# Substitutions in a minibinder against a Selenomonas phosphotransferase

The target was protein-N(Pi)-phosphohistidine--sugar phosphotransferase from Selenomonas.

Target sequence: MKYSVTFTAIGNFALDLLKNRRSLIIFDKDVHYSYEDVVVSHTKGALNADICAGDRLTIAERTYTVSGVGADANVNLRESGHVTLHFVEEGSEAIVQPGEILLVGSGLPRVMVGDTLTIA

Starting binder sequence: PTHPDRLRQLVREHERKMREGKFGEAARVLAEIVEHFTHVMRNSKSPDERAAMLDVFFEWVQSVLRNN

This is the structural model for those sequences.
């Protein structure tokens, strides 16, 4: 288990962002940010090891494979629980941005307060 | 101007103020960006308008995160 957190708040437009851009921005619940309406907050977690391609990320009942990790993703995740999750189809040519983790899998996740996010 | 066009204008203004080192003014523009985005998203029933607002706002957030 590299990372395990629980969603604590869902910004008013975070799910609109997920549907429109296949992107989920997550942050620790204790971090202040001006764009909170597009963010999902979560409990503070410990990153026990760096996230790498091939890792498995589970949100609620859906599991995704990490296909790319941006240069800033591990530092940001460790410091403030911050990362942008970008959900792509198999065979996607998407290029990971510095603060992103690319995830390959079927469909978009359910995101509700109380749902867990784990990475192993 | 359309709501997404106004948001684009505010984003460009914020970027300009940051480049010019006018950080107090940039902070005020940032507040306007958030207020305009939130207002339109709360009131708009247009899927196309909402999608355009999200596109502009998301790209701005990513830019801010990249530049610290």
């Amino acid at each position: 288990m590299k990372y395990s957190v629980t969603f604590t708040a869902i910004g008013n437009f975070a799910l609109d962002l997920l549907k429109n851009r296949r992107s989920l921005i997550i942050f620790d619940k204790d971090v202040h940010y001006s764009y909170e309406d597009v963010v999902v907050s979560h409990t503070k977690g410990a990153l026990n090891a760096d996230i790498c391609a091939g890792d498995r990320l589970t949100i609620a009942e859906r599991t995704y494979t990490v296909s790319g990790v941006g240069a800033d993703a591990n530092v940001n995740l460790r410091e403030s629980g911050h990362v942008t999750l970008h959900f792509v189809e198999e065979g996607s040519e998407a290029i990971v941005q510095p603060g992103e983790i690319l995830l390959v899998g079927s469909g978009l996740p359910r995101v509700m307060v109380g749902d867990t996010l784990t990475i192993a | 101007p359309t709501h997404p066009d106004r948001l684009r204008q505010l984003v460009r203004e914020h970027e300009r103020k940051m480049r010019e080192g006018k950080f107090g003014e940039a902070a005020r523009v940032l507040a306007e960006i958030v207020e305009h985005f939130t207002h339109v998203m709360r009131n708009s029933k247009s899927p196309d308008e909402r999608a355009a607002m999200l596109d502009v706002f998301f790209e701005w957030v990513q830019s801010v995160l990249r530049n610290n």

All structures and binding effects described here were predicted by computation, not measured.

## R42P/Q62V

With R42P/Q62V, the binder's predicted engagement with the target was severely impaired. Binder R42, in helix 2, had grazed target N12 and F13, while binder Q62, in helix 3, had hydrogen-bonded to target T84. The variant could not be placed reliably on the target. Proline can disrupt a helix and valine cannot form a side-chain hydrogen bond, so either may have contributed. The starting design remained the baseline.

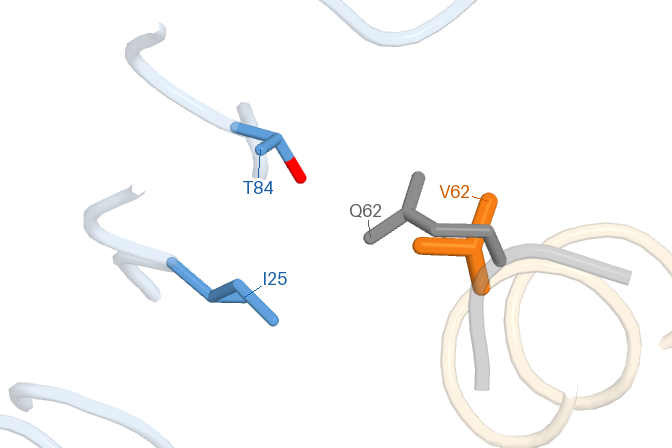
Binder Q62V with target I25 and T84, showing the old side chain in gray, the new one in orange and target residues in blue. Dashes in these pictures mark polar contacts in a single prediction; some don't hold up in repeat predictions, and the text doesn't count them.

## L30E/Q62M

Carrying L30E/Q62M, the binder was expected to attach more firmly. In helix 2, L30 had scarcely reached target S34, whereas glutamate lay against it and formed a hydrogen bond, as a carboxylate readily does with serine. Methionine at binder position 62 replaced the hydrogen bond to target T84 with packing. Binder V34 and W60 gained contacts with target Y33 and S34, respectively, while binder F57 lost target Y35. Neither substitution could be credited alone, and both entered the baseline.

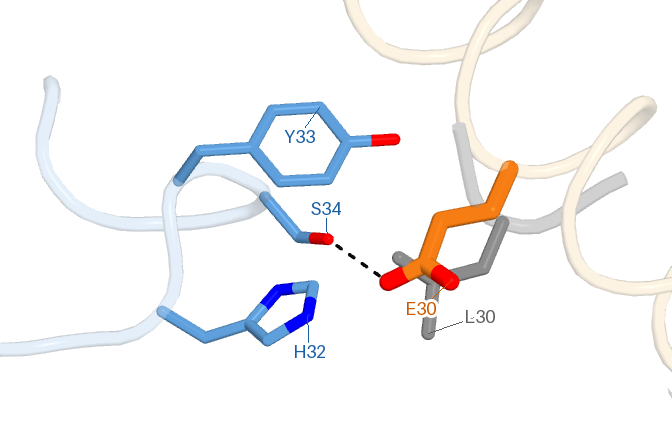
Binder L30E with target H32, Y33 and S34.

## D55S

D55S left predicted binding about level with the baseline and was not retained. The helix 3 aspartate had formed a salt bridge with target R21. Serine hydrogen-bonded to the same arginine and rested against it, suggesting that a negative charge was dispensable here.

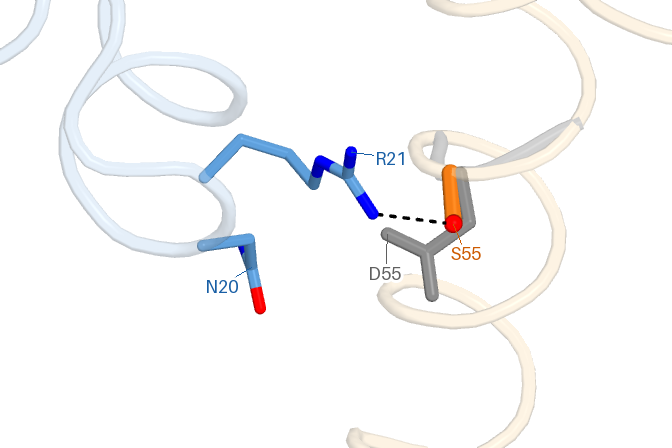
Binder D55S beside target N20 and R21.

## F58W/V61T

The computed binding outlook for F58W/V61T was strongly negative, and the baseline stood. Binder F58, in helix 3, had nestled among target L17, R21, S23, I25 and T84. Tryptophan kept only L17 and R21, perhaps because its larger ring fitted poorly, and binder M62 also lost target T84. Threonine at binder position 61 preserved valine's contact with target Y35, although its polarity may have carried a cost.

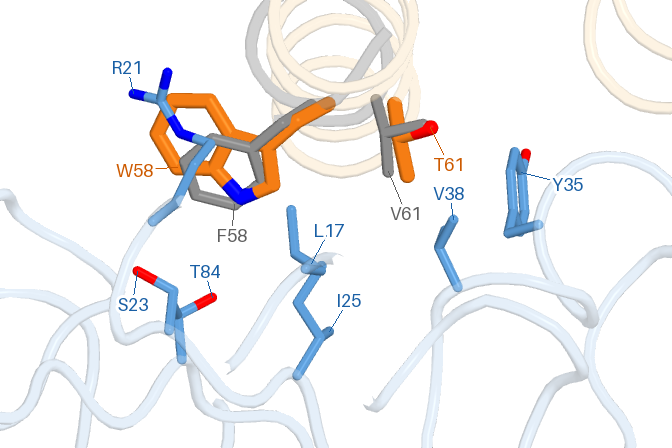
Binder F58W/V61T with target L17, R21, S23, I25, Y35, V38 and T84.

## F37L/F58Y

For the binder carrying F37L/F58Y, modelled association was heavily disfavored, and the pair was set aside. In helix 2, F37 had spanned target F13 and V38, but the smaller leucine reached only F13. Tyrosine at binder position 58 kept most of phenylalanine's neighbors but lost target T84, as did binder M62. Binder E30 also stopped packing against target S34. Reduced nonpolar coverage, a poorly accommodated hydroxyl, or both could explain the decline.

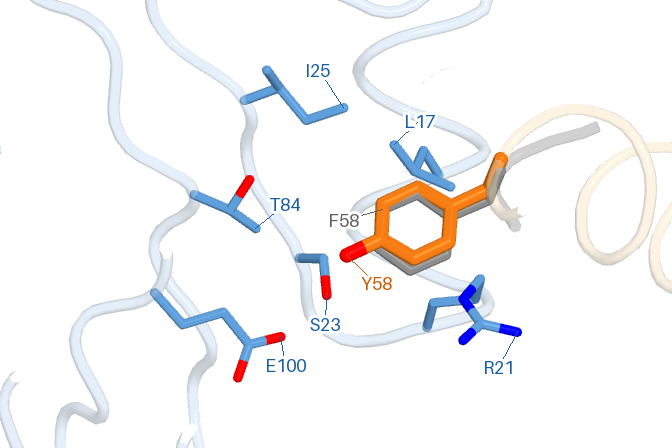
Binder F58Y with target L17, R21, S23, I25, T84 and E100.

## V34L/A51T

When the binder took on V34L/A51T, its predicted engagement was greatly impaired, so neither was kept. In helix 2, V34 had rested against target Y33 and S34; leucine met Y35 instead, and the binder shifted. Binder E30 switched its hydrogen bond from target S34 to Y35, and binder F37 lost target V38. In helix 3, A51 had brushed target N20, but threonine found no steady partner. The longer leucine may have displaced helix 2, though its effect was not isolated.

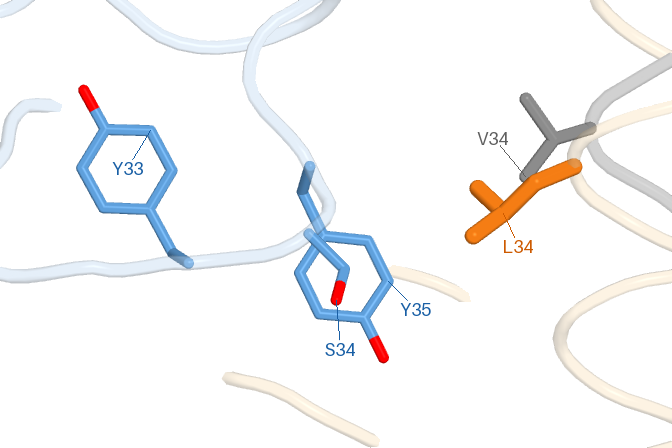
Binder V34L with target Y33, S34 and Y35.

## L65E

Carrying L65E, the binder was predicted to attach less firmly, and the baseline was unchanged. Late in helix 3, leucine had lain against target F27, Y35 and H82. Glutamate hydrogen-bonded to Y35 and H82 but packed against H82 alone, and binder V34, W60 and M62 lost contacts too. The new bonds apparently did not repay the lost packing and the cost of placing a charge among aromatic rings.

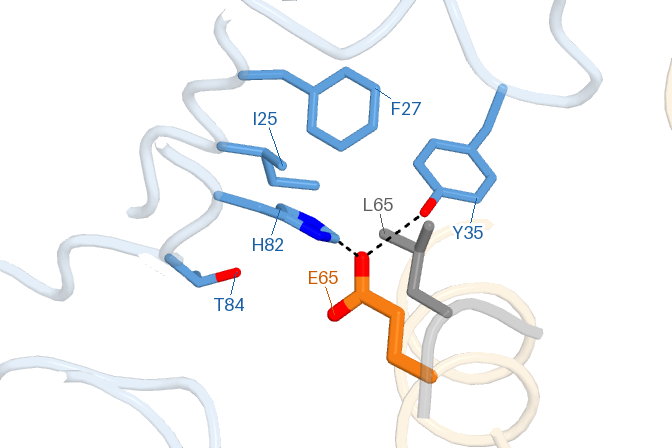
Binder L65E with target I25, F27, Y35, H82 and T84.

## F57L/N68R

F57L/N68R brought computed binding down from the baseline and was dropped. Leucine in helix 3 maintained phenylalanine's contact with target V38. At the binder's C-terminus, asparagine had skimmed target Y35, and arginine only skimmed H32 and Y35. Binder E30 lost its packing against target S34, but these small differences did not clearly explain the result.

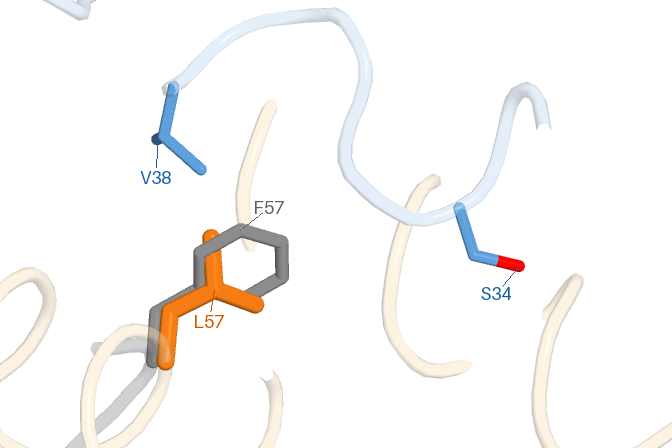
Binder F57L beside target S34 and V38.

## R50A

The predicted outlook for R50A was sharply negative, so arginine stayed. In helix 3, R50 had formed a salt bridge with target D16, whereas the short, uncharged alanine made no lasting target contact. With no accompanying substitution, the result pointed to this charge pair as an important anchor.

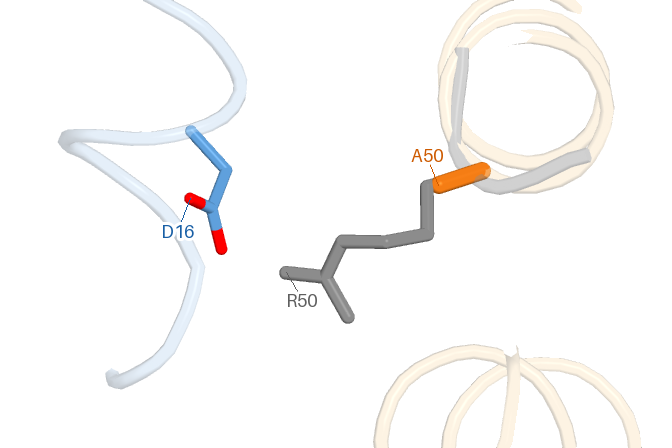
Binder R50A with target D16.

## A51V/F58I

For the A51V/F58I variant, modelled association was strongly disfavored, and the baseline held. Both positions lay in helix 3. Valine packed against target N20, which alanine had only grazed. Isoleucine kept target L17 and I25 and added V38, but gave up R21, S23 and T84. A branched side chain probably could not match the reach of the flat phenyl ring, although valine may have shared responsibility.

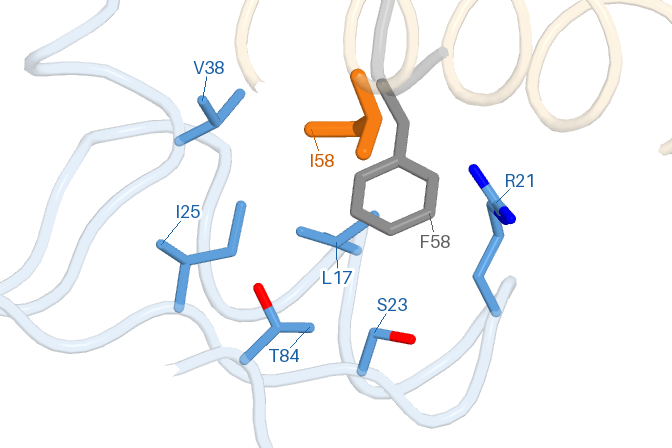
Binder F58I with target L17, R21, S23, I25, V38 and T84.

## E30L/M62V

With E30L/M62V, expected engagement was severely impaired, and the pair was discarded. Returning binder position 30 to leucine removed the hydrogen bond and packing with target S34, which binder W60 also lost. Valine at binder position 62, shorter than methionine, no longer reached target T84. Contact was thus lost from both helices, and either loss might have mattered.

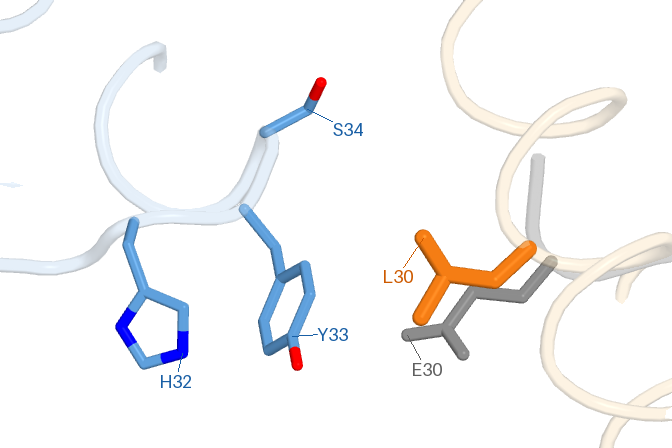
Binder E30L with target H32, Y33 and S34.

## A31W/D55I

Carrying A31W/D55I, the binder was predicted to attach about as firmly as the baseline, which stayed in place. In helix 2, alanine's backbone hydrogen bond to target Y33 gave way to tryptophan packing against that residue. Isoleucine at binder position 55 traded the salt bridge with target R21 for packing, and binder M41 gained target D16. This again suggested that position 55 was tolerant, although the substitutions could have offset each other.

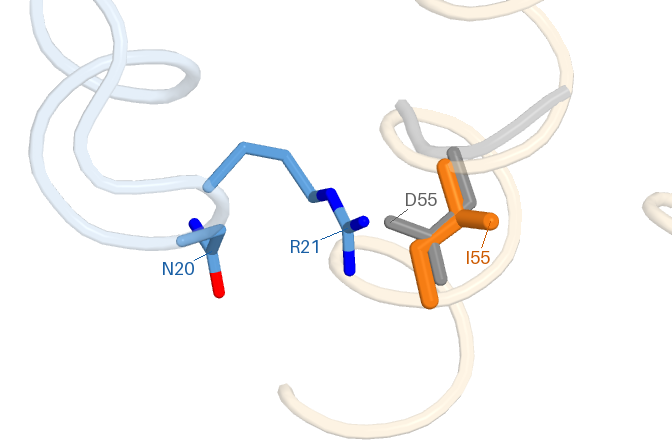
Binder D55I beside target N20 and R21.

## A27E/F57M

A27E/F57M left computed binding essentially flat and was not carried forward. Binder position 27, in helix 2, only brushed target Y33 as either alanine or glutamate. Methionine at binder position 57 replaced packing against target V38 with glancing contacts to S34 and V38, suggesting that an aromatic ring was not essential there.

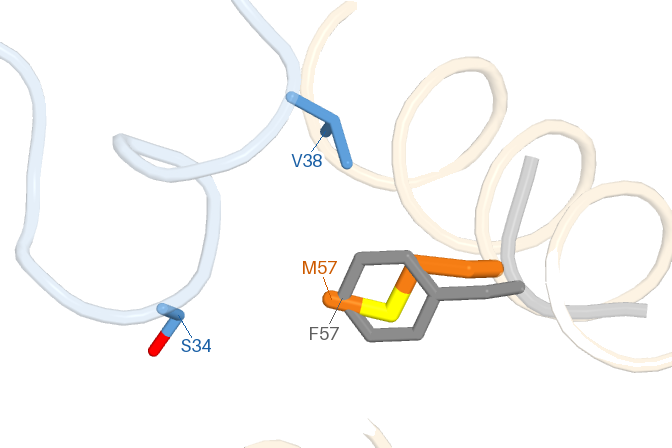
Binder F57M beside target S34 and V38.

## T38R

The predicted binding outlook for T38R was positive. Threonine in helix 2 had made only marginal contact with target F13 and D37. Arginine formed salt bridges with target E36 and D37 and lay against D37. Its length and positive charge apparently suited this acidic loop, even though binder L65 lost contact with target F27. T38R joined L30E/Q62M in the baseline.

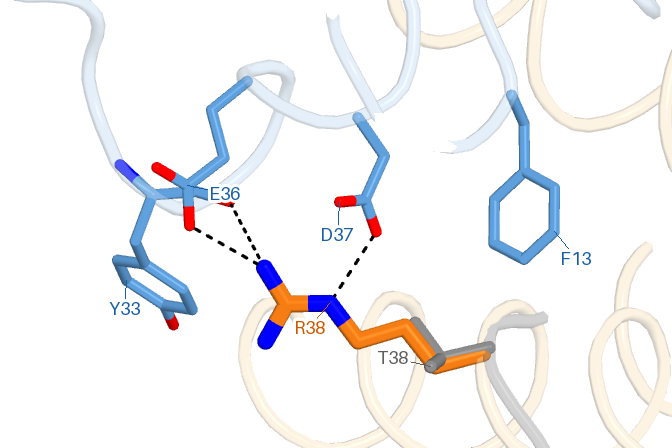
Binder T38R with target F13, Y33, E36 and D37.

## M62Q/L65T

For the binder carrying M62Q/L65T, modelled association was favored over the baseline. In helix 3, the restored glutamine exchanged methionine's packing for a hydrogen bond to target T84. Binder T65 packed against target F27 and Y35, where leucine had met Y35 and H82. Binder N68 gained a backbone hydrogen bond to target H82, while binder V61 lost target V38. The small, uncharged threonine may have let the binder's tail settle closer, but the two effects were not separated. Both substitutions were retained.

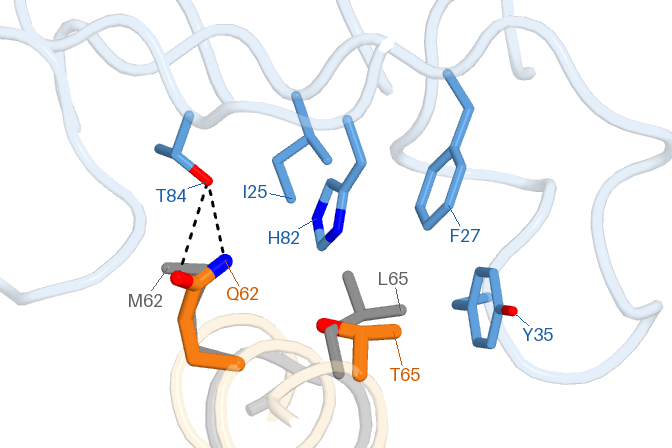
Binder M62Q/L65T with target I25, F27, Y35, H82 and T84.

## F37D/A51V

When the binder took on F37D/A51V, its predicted engagement was greatly impaired, and neither was kept. Aspartate in helix 2 lost phenylalanine's packing against target F13 and V38 and found no steady replacement. Valine at binder position 51, like alanine, merely grazed target N20, while binder V34, L54 and W60 lost contacts. Putting a short, charged side chain opposite a nonpolar patch seemed the likelier cause.

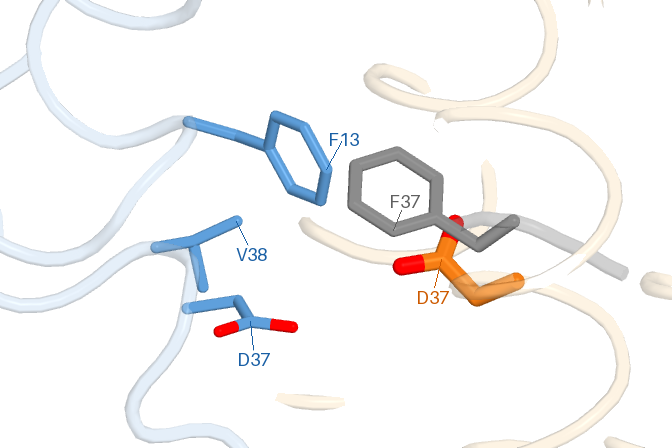
Binder F37D with target F13, D37 and V38.

## The resulting design and the target's preferences

The best design overall carried L30E/T38R/L65T, with position 62 back at glutamine, and its predicted binding was far better than that of the starting design.

Final binder sequence: PTHPDRLRQLVREHERKMREGKFGEAARVEAEIVEHFRHVMRNSKSPDERAAMLDVFFEWVQSVTRNN

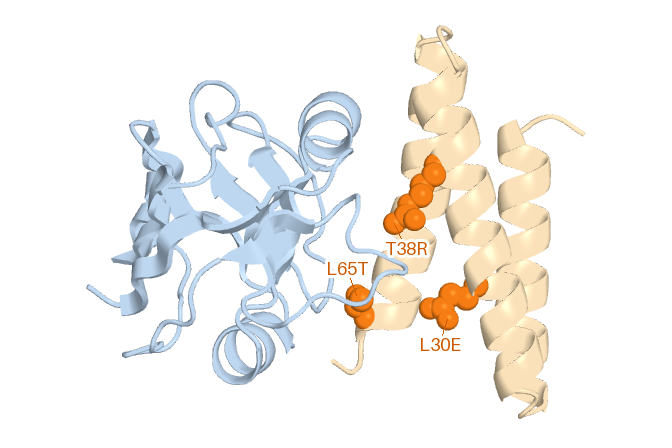
The final complex, with the target in pale blue, the binder in pale orange and side chains differing from the start as orange spheres.

The predictions favored a nonpolar center, with binder F37 against target F13 and V38, and binder F58 among target L17, R21, S23, I25 and T84. Every variant replacing either phenylalanine fared far worse, although each carried a second substitution. The clearest evidence, from single substitutions, favored arginines facing the target's acidic residues: binder R50 at target D16, and binder R38 at target E36 and D37.

Around these, the favored design placed hydrogen-bonding side chains, binder E30 and Q62, at target S34 and T84. It used compact, uncharged ones beside aromatic rings, with binder V34 at target Y33 and binder T65 at target F27 and Y35. Binder position 55 accepted charged, polar or nonpolar residues. The predictions argued against removing binder R50 or placing glutamate at position 65 and, less certainly because the substitutions were paired, against leucine at 34, proline at 42, branched residues at 51 and valine at 62.